The binder covers a mostly helical surface of its target, a VapC toxin family PIN domain ribonuclease from Actinomycetota. Two helical stretches and their adjoining loops present nonpolar side chains, with small polar residues and glutamates around them.

Target sequence: MESKKIILDTSAILTYFEGEEGKKTVEEFLIESASHEIELFIPFSAAIEFYYINFNSQGEETANQRFAMLMSLPVEVLKSIDEPYMIQAGRLKASYPISFADALIAAYVYLENASLVHKDPEYLTLENEINLITLPLKNKLT

The starting binder meets this surface with two helices: RRRFRRFFRRLFKRFFRRFREFLRKVNASLRGSKLSRAEKIRKRQKVFKEFREQLLPLRSIFLRAEERELRRERQ

Backbone model:
């Protein structure tokens, strides 16, 4: 039986590292990946965003330490930027009201026939193109 | 038992390789600094402390994954 494919966007990765609401969902995907029940991916662009977000908020040493941790998790980084990827990323950017960064992520989700774990309501415009798993938002009232 | 050794091998390979690369960069930075020997030791100790703290969540993930694999095999 073919393995289920899950892709984490930048907000999902941050949810895990920051302990935000939804962390347990991301932990379950990590455990399922480590037990070989699913294939779990991070787009290259999400890894880049994770790095500079941590650099800006925590400084270079912390960003390097957290990036090393990210690369030690049971995830695979999607790095291929071939012609089909370029075309799909461009098509999604042109067809939907999403950022360039989100189009880069969504193109992998589409091409891998995966489910995207995210917190960004902008992706909801893509619900007919890709499968979405929306994480709970951070609760600021407490 | 054999799965437990495999678990530690996977954890060590991924995490320690990245950690050694990181340590290499930290040591290079300290060689170029004007910090005292004592200050360099304290910075290295801080790095090792962070390493241990990062290791615990990884251990938990991989141990829980091993537990799931064992459960699946029994069913």
């Amino acid at each position: 039986m073919e393995s289920k494919k899950i892709i984490l966007d930048t907000s999902a990765i941050l949810t895990y590292f920051e302990g935000e609401e939804g962390k347990k969902t991301v932990e379950e995907f990590l455990i399922e990946s480590a037990s070989h029940e699913i294939e779990l991916f991070i787009p290259f662009s999400a890894a880049i965003e994770f790095y500079y977000i941590n650099f800006n908020s925590q400084g270079e040493e912390t960003a390097n330490q957290r990036f090393a941790m990210l690369m030690s998790l049971p995830v695979e980084v999607l790095k291929s930027i071939d012609e089909p990827y370029m075309i799909q990323a461009g098509r999604l950017k042109a067809s939907y009201p999403i950022s360039f960064a989100d189009a880069l992520i969504a193109a992998y989700v589409y091409l891998e026939n995966a489910s995207l774990v995210h917190k960004d309501p902008e992706y909801l415009t893509l619900e007919n193109e890709i499968n979405l798993i929306t994480l709970p938002l951070k609760n600021k009232l407490t | 038992r054999r799965r437990f050794r495999r678990f530690f091998r996977r954890l060590f390979k991924r995490f320690f390789r990245r950690f050694r690369e990181f340590l290499r960069k930290v040591n290079a930075s300290l060689r170029g600094s004007k910090l005292s020997r004592a200050e360099k030791i304290r910075k290295r100790q801080k790095v090792f402390k962070e390493f241990r703290e990062q290791l615990l969540p990884l251990r938990s993930i991989f141990l829980r994954a091993e537990e799931r694999e064992l459960r699946r095999e029994r069913q």

All structures and outcomes here are computed by a prediction model rather than measured.

The first mutant is R14Q/F15M/E50F/I61V. In binder helix 1, R14 grazes target M71 and S72, and F15 rests on S72. In helix 2, E50 meets target Q65, and I61 lies against L30 and I31. Introducing these substitutions is predicted to lower binding, so the start remains the working design. The mutant cannot be placed reliably, and no single substitution can be blamed.

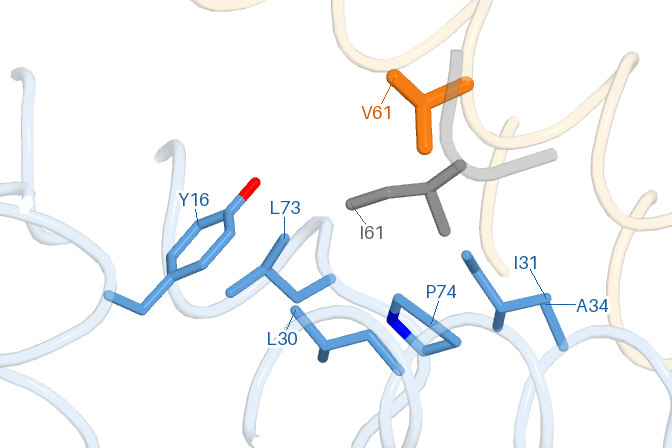
I61V, laid onto the earlier pose, near target L30, I31 and A34, with the old side chain gray, the new one orange and target residues blue. Each close-up shows one of several predicted models, with close polar atoms joined by dashes; the text counts only contacts that most of the models share.

K43R alters a helix 2 lysine with no stable target contact. Mutant and working design are predicted to bind about equally, so K43 stays. The arginine forms a salt bridge with target E61 and hydrogen bonds appear elsewhere, but binder R64 and R68 lose salt bridges, perhaps cancelling the gain.

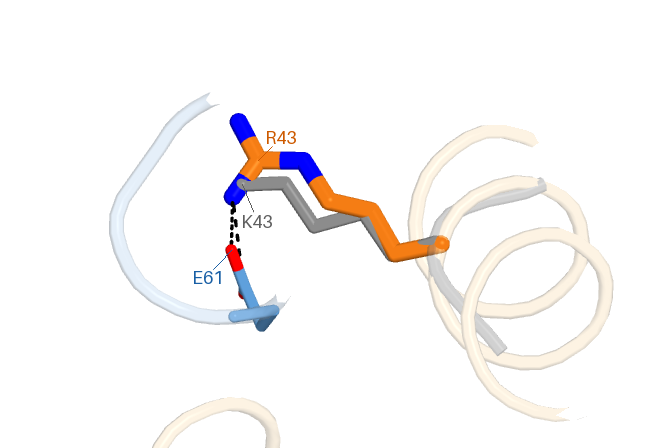
K43R beside target E61, with the old binder laid onto the new pose.

L58I changes a helix 2 leucine resting on target S72 and L73. It seems to do nothing for predicted binding and is not kept. Isoleucine contacts M69 and L73, so either branched shape apparently suits this nonpolar spot.

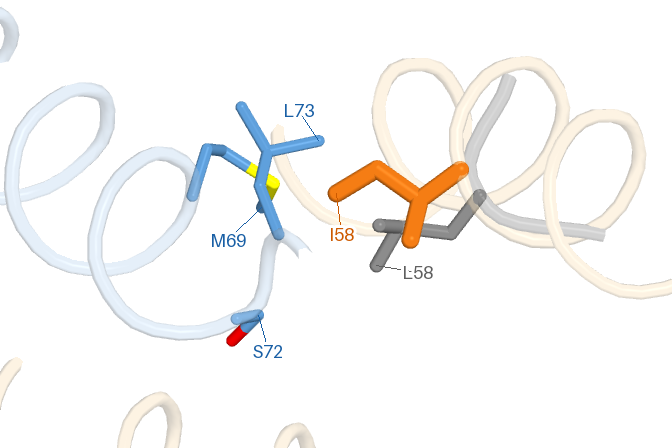
L58I among target M69, S72 and L73.

F15S/F22A/L58M/R72E replaces binder F15 and L58, both on target S72, along with F22, against N64 and Q65, and R72, which bonds to E37 and the S35 backbone. This mutant is predicted to bind less avidly and is dropped. Its pose is uncertain. Placing a glutamate near target E37 may contribute, though nothing isolates that effect.

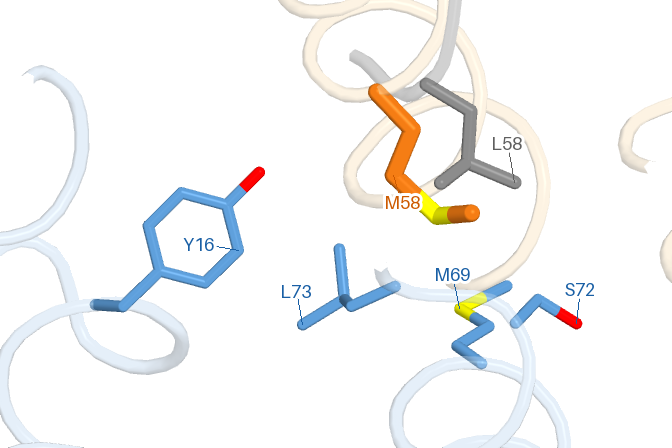
L58M near target Y16, M69, S72 and L73.

S60H enlarges a helix 2 serine that makes no lasting target contact. Applied to the working design, it favors predicted binding and is carried forward. The histidine only brushes target E27, while binder R64 loses its salt bridge to that residue, so the contacts do not explain the gain.

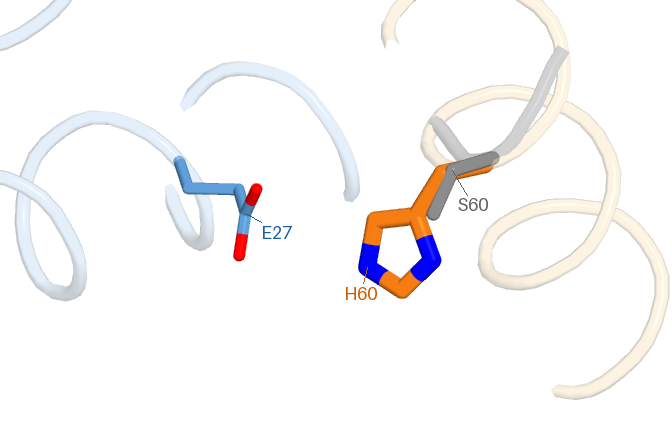
S60H beside target E27.

F7Y adds a hydroxyl to a helix 1 ring that has no consistent partner on the target. Predicted affinity is about level, and F7 stays. The tyrosine lies against target H36, but this contact alone evidently adds little.

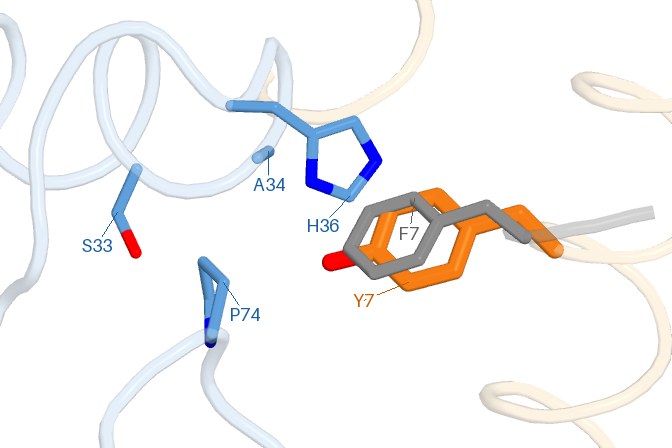
F7Y near target S33, A34, H36 and P74.

In F7Y/V26L/E50T/E69V, binder F7 and V26 start without firm target contacts, and E69 skims S35. Binder E50 hydrogen-bonds to target Q65 but sits near the like charge of E61. Introducing the set is predicted to raise binding, and all four enter the working design. Y7 meets H36, L26 grazes E61, T50 stays against Q65, and V69 settles on S35. Removing two negative charges near an acidic surface plausibly helps, although the credit cannot be divided.

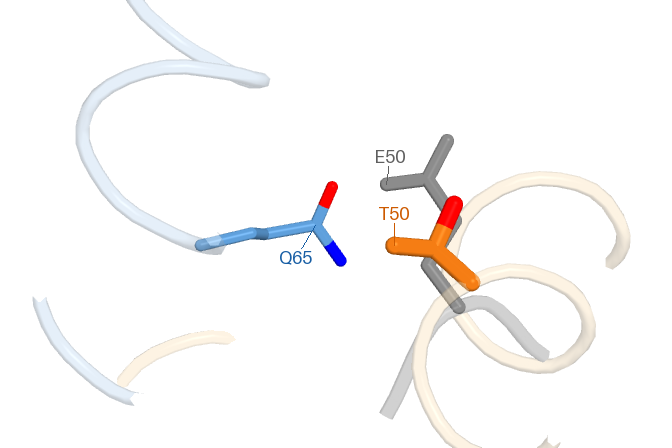
E50T beside target Q65.

A65W replaces a helix 2 alanine nestled against target A34 and S35. The mutant is predicted to bind far more weakly than the working design and is discarded. No dependable pose emerges. The helices probably approach too closely here to admit an indole ring.

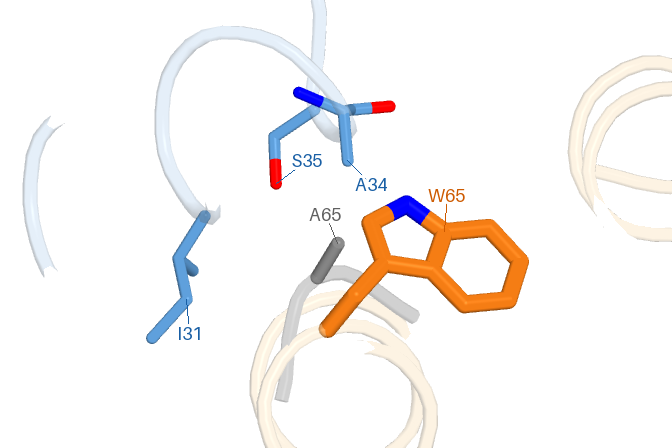
A65W near target I31, A34 and S35.

F19M changes a helix 1 residue with no regular target contact. It seems to make no difference to predicted binding, so F19 stays. Methionine also finds no partner, which probably explains the tolerance.

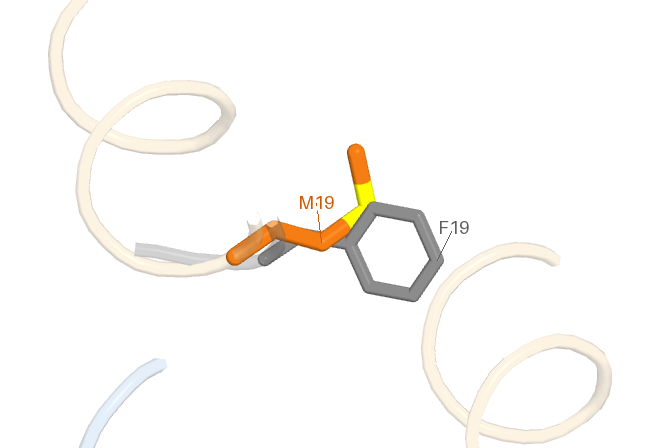
F19M, with no target residue close enough to be drawn.

R64D reverses the charge of a helix 2 arginine that now pairs with target E28 and leans on I31. The mutant is expected to bind less avidly and is set aside. Aspartate keeps the I31 contact but loses the salt bridge, and its charge is probably unwelcome beside the target's glutamates.

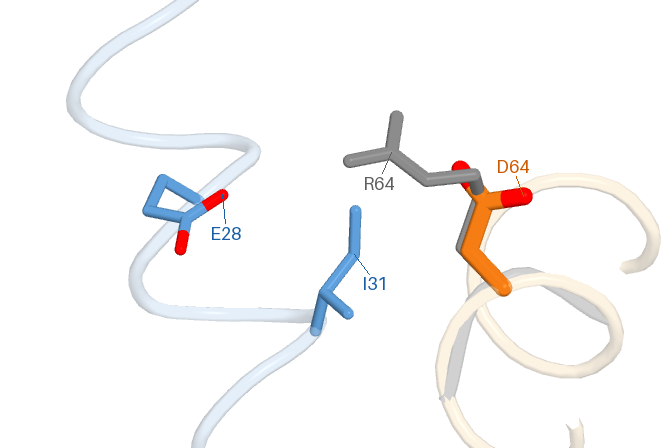
R64D near target E28 and I31.

R18K/F22W/L26P/I61S alters binder R18, on target M71; F22, on N64 and Q65; L26, just reaching E61; and I61, on L30, I31 and P74. Applied together, these strongly disfavor predicted binding, and none is kept. The model finds no trustworthy arrangement. Proline may disrupt helix 1, and serine may leave the nonpolar patch poorly covered.

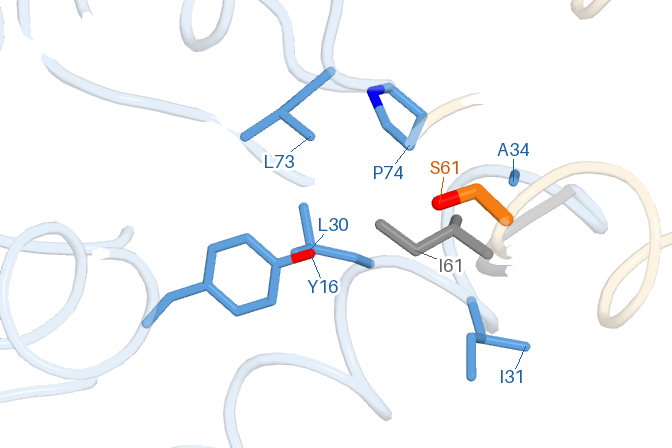
I61S, laid onto the earlier pose, near target L30, I31, L73 and P74.

In Y7Q/F8D/L11M/L58F, binder Y7 starts against target H36 and F8 brushes A34. Binder L11 has no settled contact, and L58 now lightly meets M69, S72 and L73. The result is a large loss of predicted affinity, so the working design stands. With the pose unresolved, we can only suspect the removal of helix 1 aromatics or crowding at position 58.

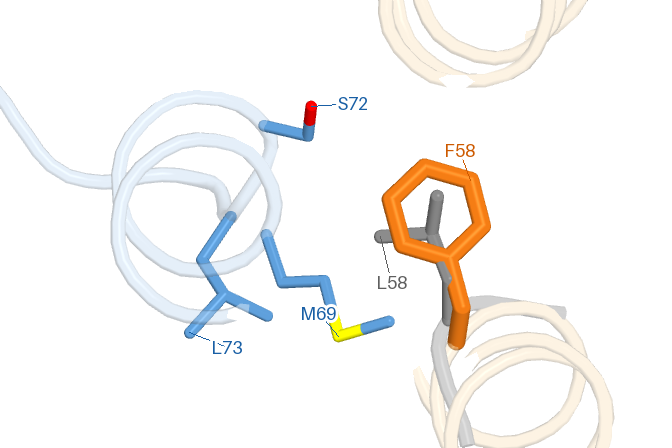
L58F near target M69, S72 and L73.

L11T/F22A/V47F/R68K changes binder L11, still without a steady partner; F22, against target N64 and Q65; V47, skimming Q65; and R68, paired with E37. Introducing these is predicted to raise binding greatly, and this becomes the working design. T11 grazes S72, while A22 gives up the ring's contacts. F47 lies against Q65 and hydrogen-bonds to it through its own backbone. K68 bridges E28 and E37 and rests on I31 and S35, and binder K43 now pairs with target E61. Better coverage of Q65 and wider charge pairing may both contribute. F22A also appeared in a weaker mutant, a reminder that a group's outcome does not describe each member.

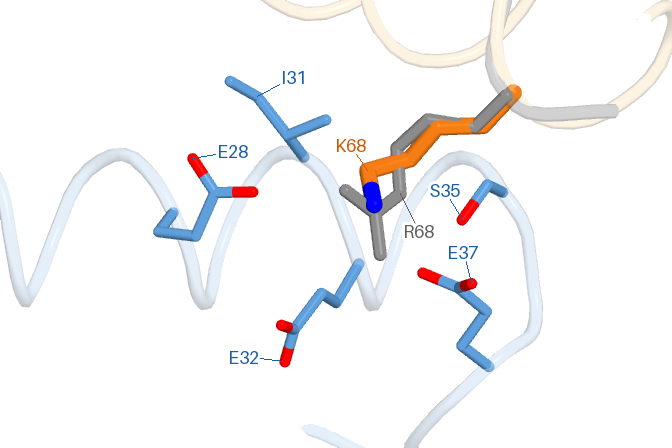
R68K among target E28, I31, E32, S35 and E37.

F47W/F51Y/L58Y/R72K acts entirely on helix 2. Binder F47 lies against target Q65, F51 brushes it, L58 covers M69, S72 and L73, and R72 bonds to E37 and the S35 backbone. The mutant is predicted to bind much more weakly and is not adopted. W47 adds contact with E61, Y51 bonds through its backbone to Q65, and Y58 bonds to the S72 backbone. However, K72 keeps only the salt bridge, and binder Q54 loses its bond to the Q65 backbone. The larger rings may disturb a close fit despite their new contacts.

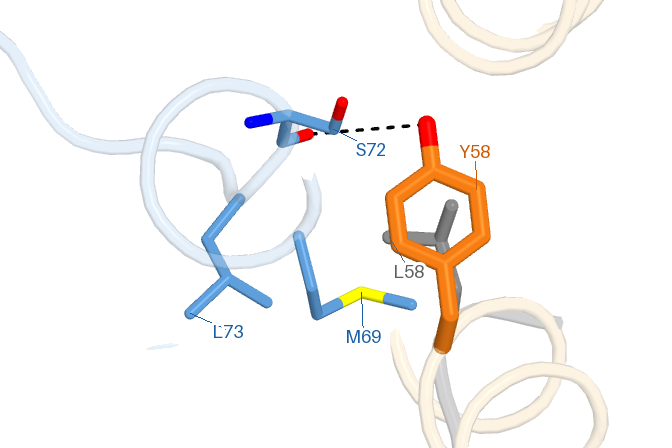
L58Y among target M69, S72 and L73.

P57A replaces a proline within helix 2 that lightly contacts target Y16 and M69. The change seems to help predicted binding and is kept. Alanine makes the same faint contacts, and binder L58 even loses M69. The benefit may instead lie in the helix, since alanine restores the backbone hydrogen-bond donor that proline lacks.

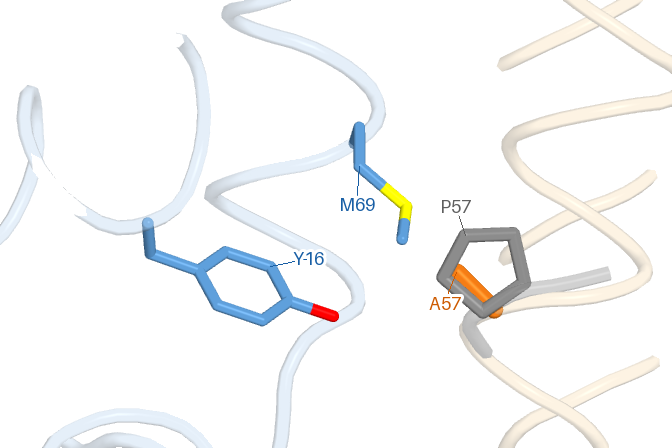
P57A near target Y16 and M69.

R18N shortens a helix 1 arginine lying across target A68 and M71. The mutant is expected to bind about as well as the working design, and R18 stays. Asparagine keeps A68 and trades M71 for a hydrogen bond to S72, apparently an even exchange.

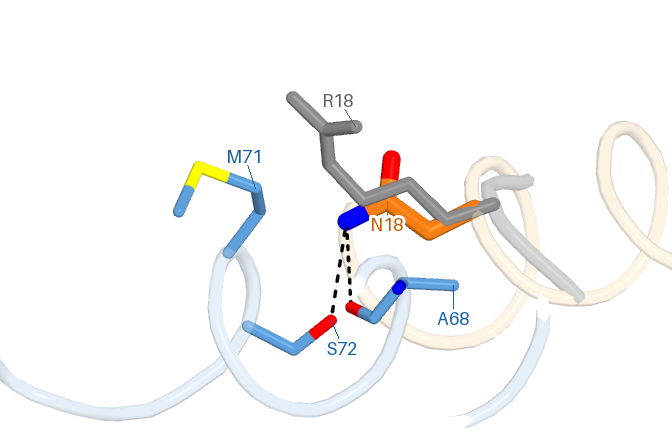
R18N near target A68, M71 and S72.

The best design overall carries F7Y/L11T/F22A/V26L/V47F/E50T/P57A/S60H/R68K/E69V. It has a confidently modelled interface and is predicted to bind far better than the start.

Final sequence: RRRFRRYFRRTFKRFFRRFREALRKLNASLRGSKLSRAEKIRKRQKFFKTFREQLLALRHIFLRAEEKVLRRERQ

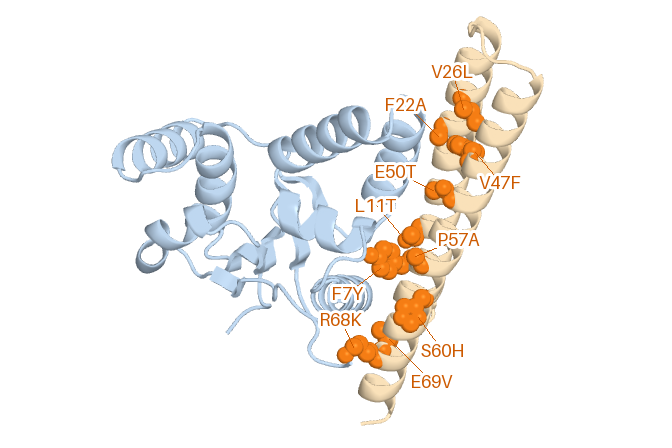
The final complex, with the target pale blue, the binder pale orange and side chains that differ from the start as orange spheres.

The predictions favor a binder whose helix 2 covers the target's nonpolar residues with moderately sized side chains: leucine or isoleucine at 58 against L73, I61 against L30 and I31, and F62 against A34 and P74. Binder position 65 is best kept small, and alanine beats proline at 57. Around target Q65, the best design uses F47, T50 and the hydrogen bond from Q54, while binder Y7, F15 and R18 extend the interface to H36, S72 and M71. Histidine at 60 is favored for unclear reasons.

At the edges, the predictions favor positive side chains facing the target's glutamates: binder K43 toward E61, R64 toward E28, and K68 and R72 toward E37. The clearest things to avoid are tryptophan at 65 and a negative charge at 64. Aromatics at 58, smaller residues at 61 and proline at 26 also merit caution, though they appear only alongside other substitutions.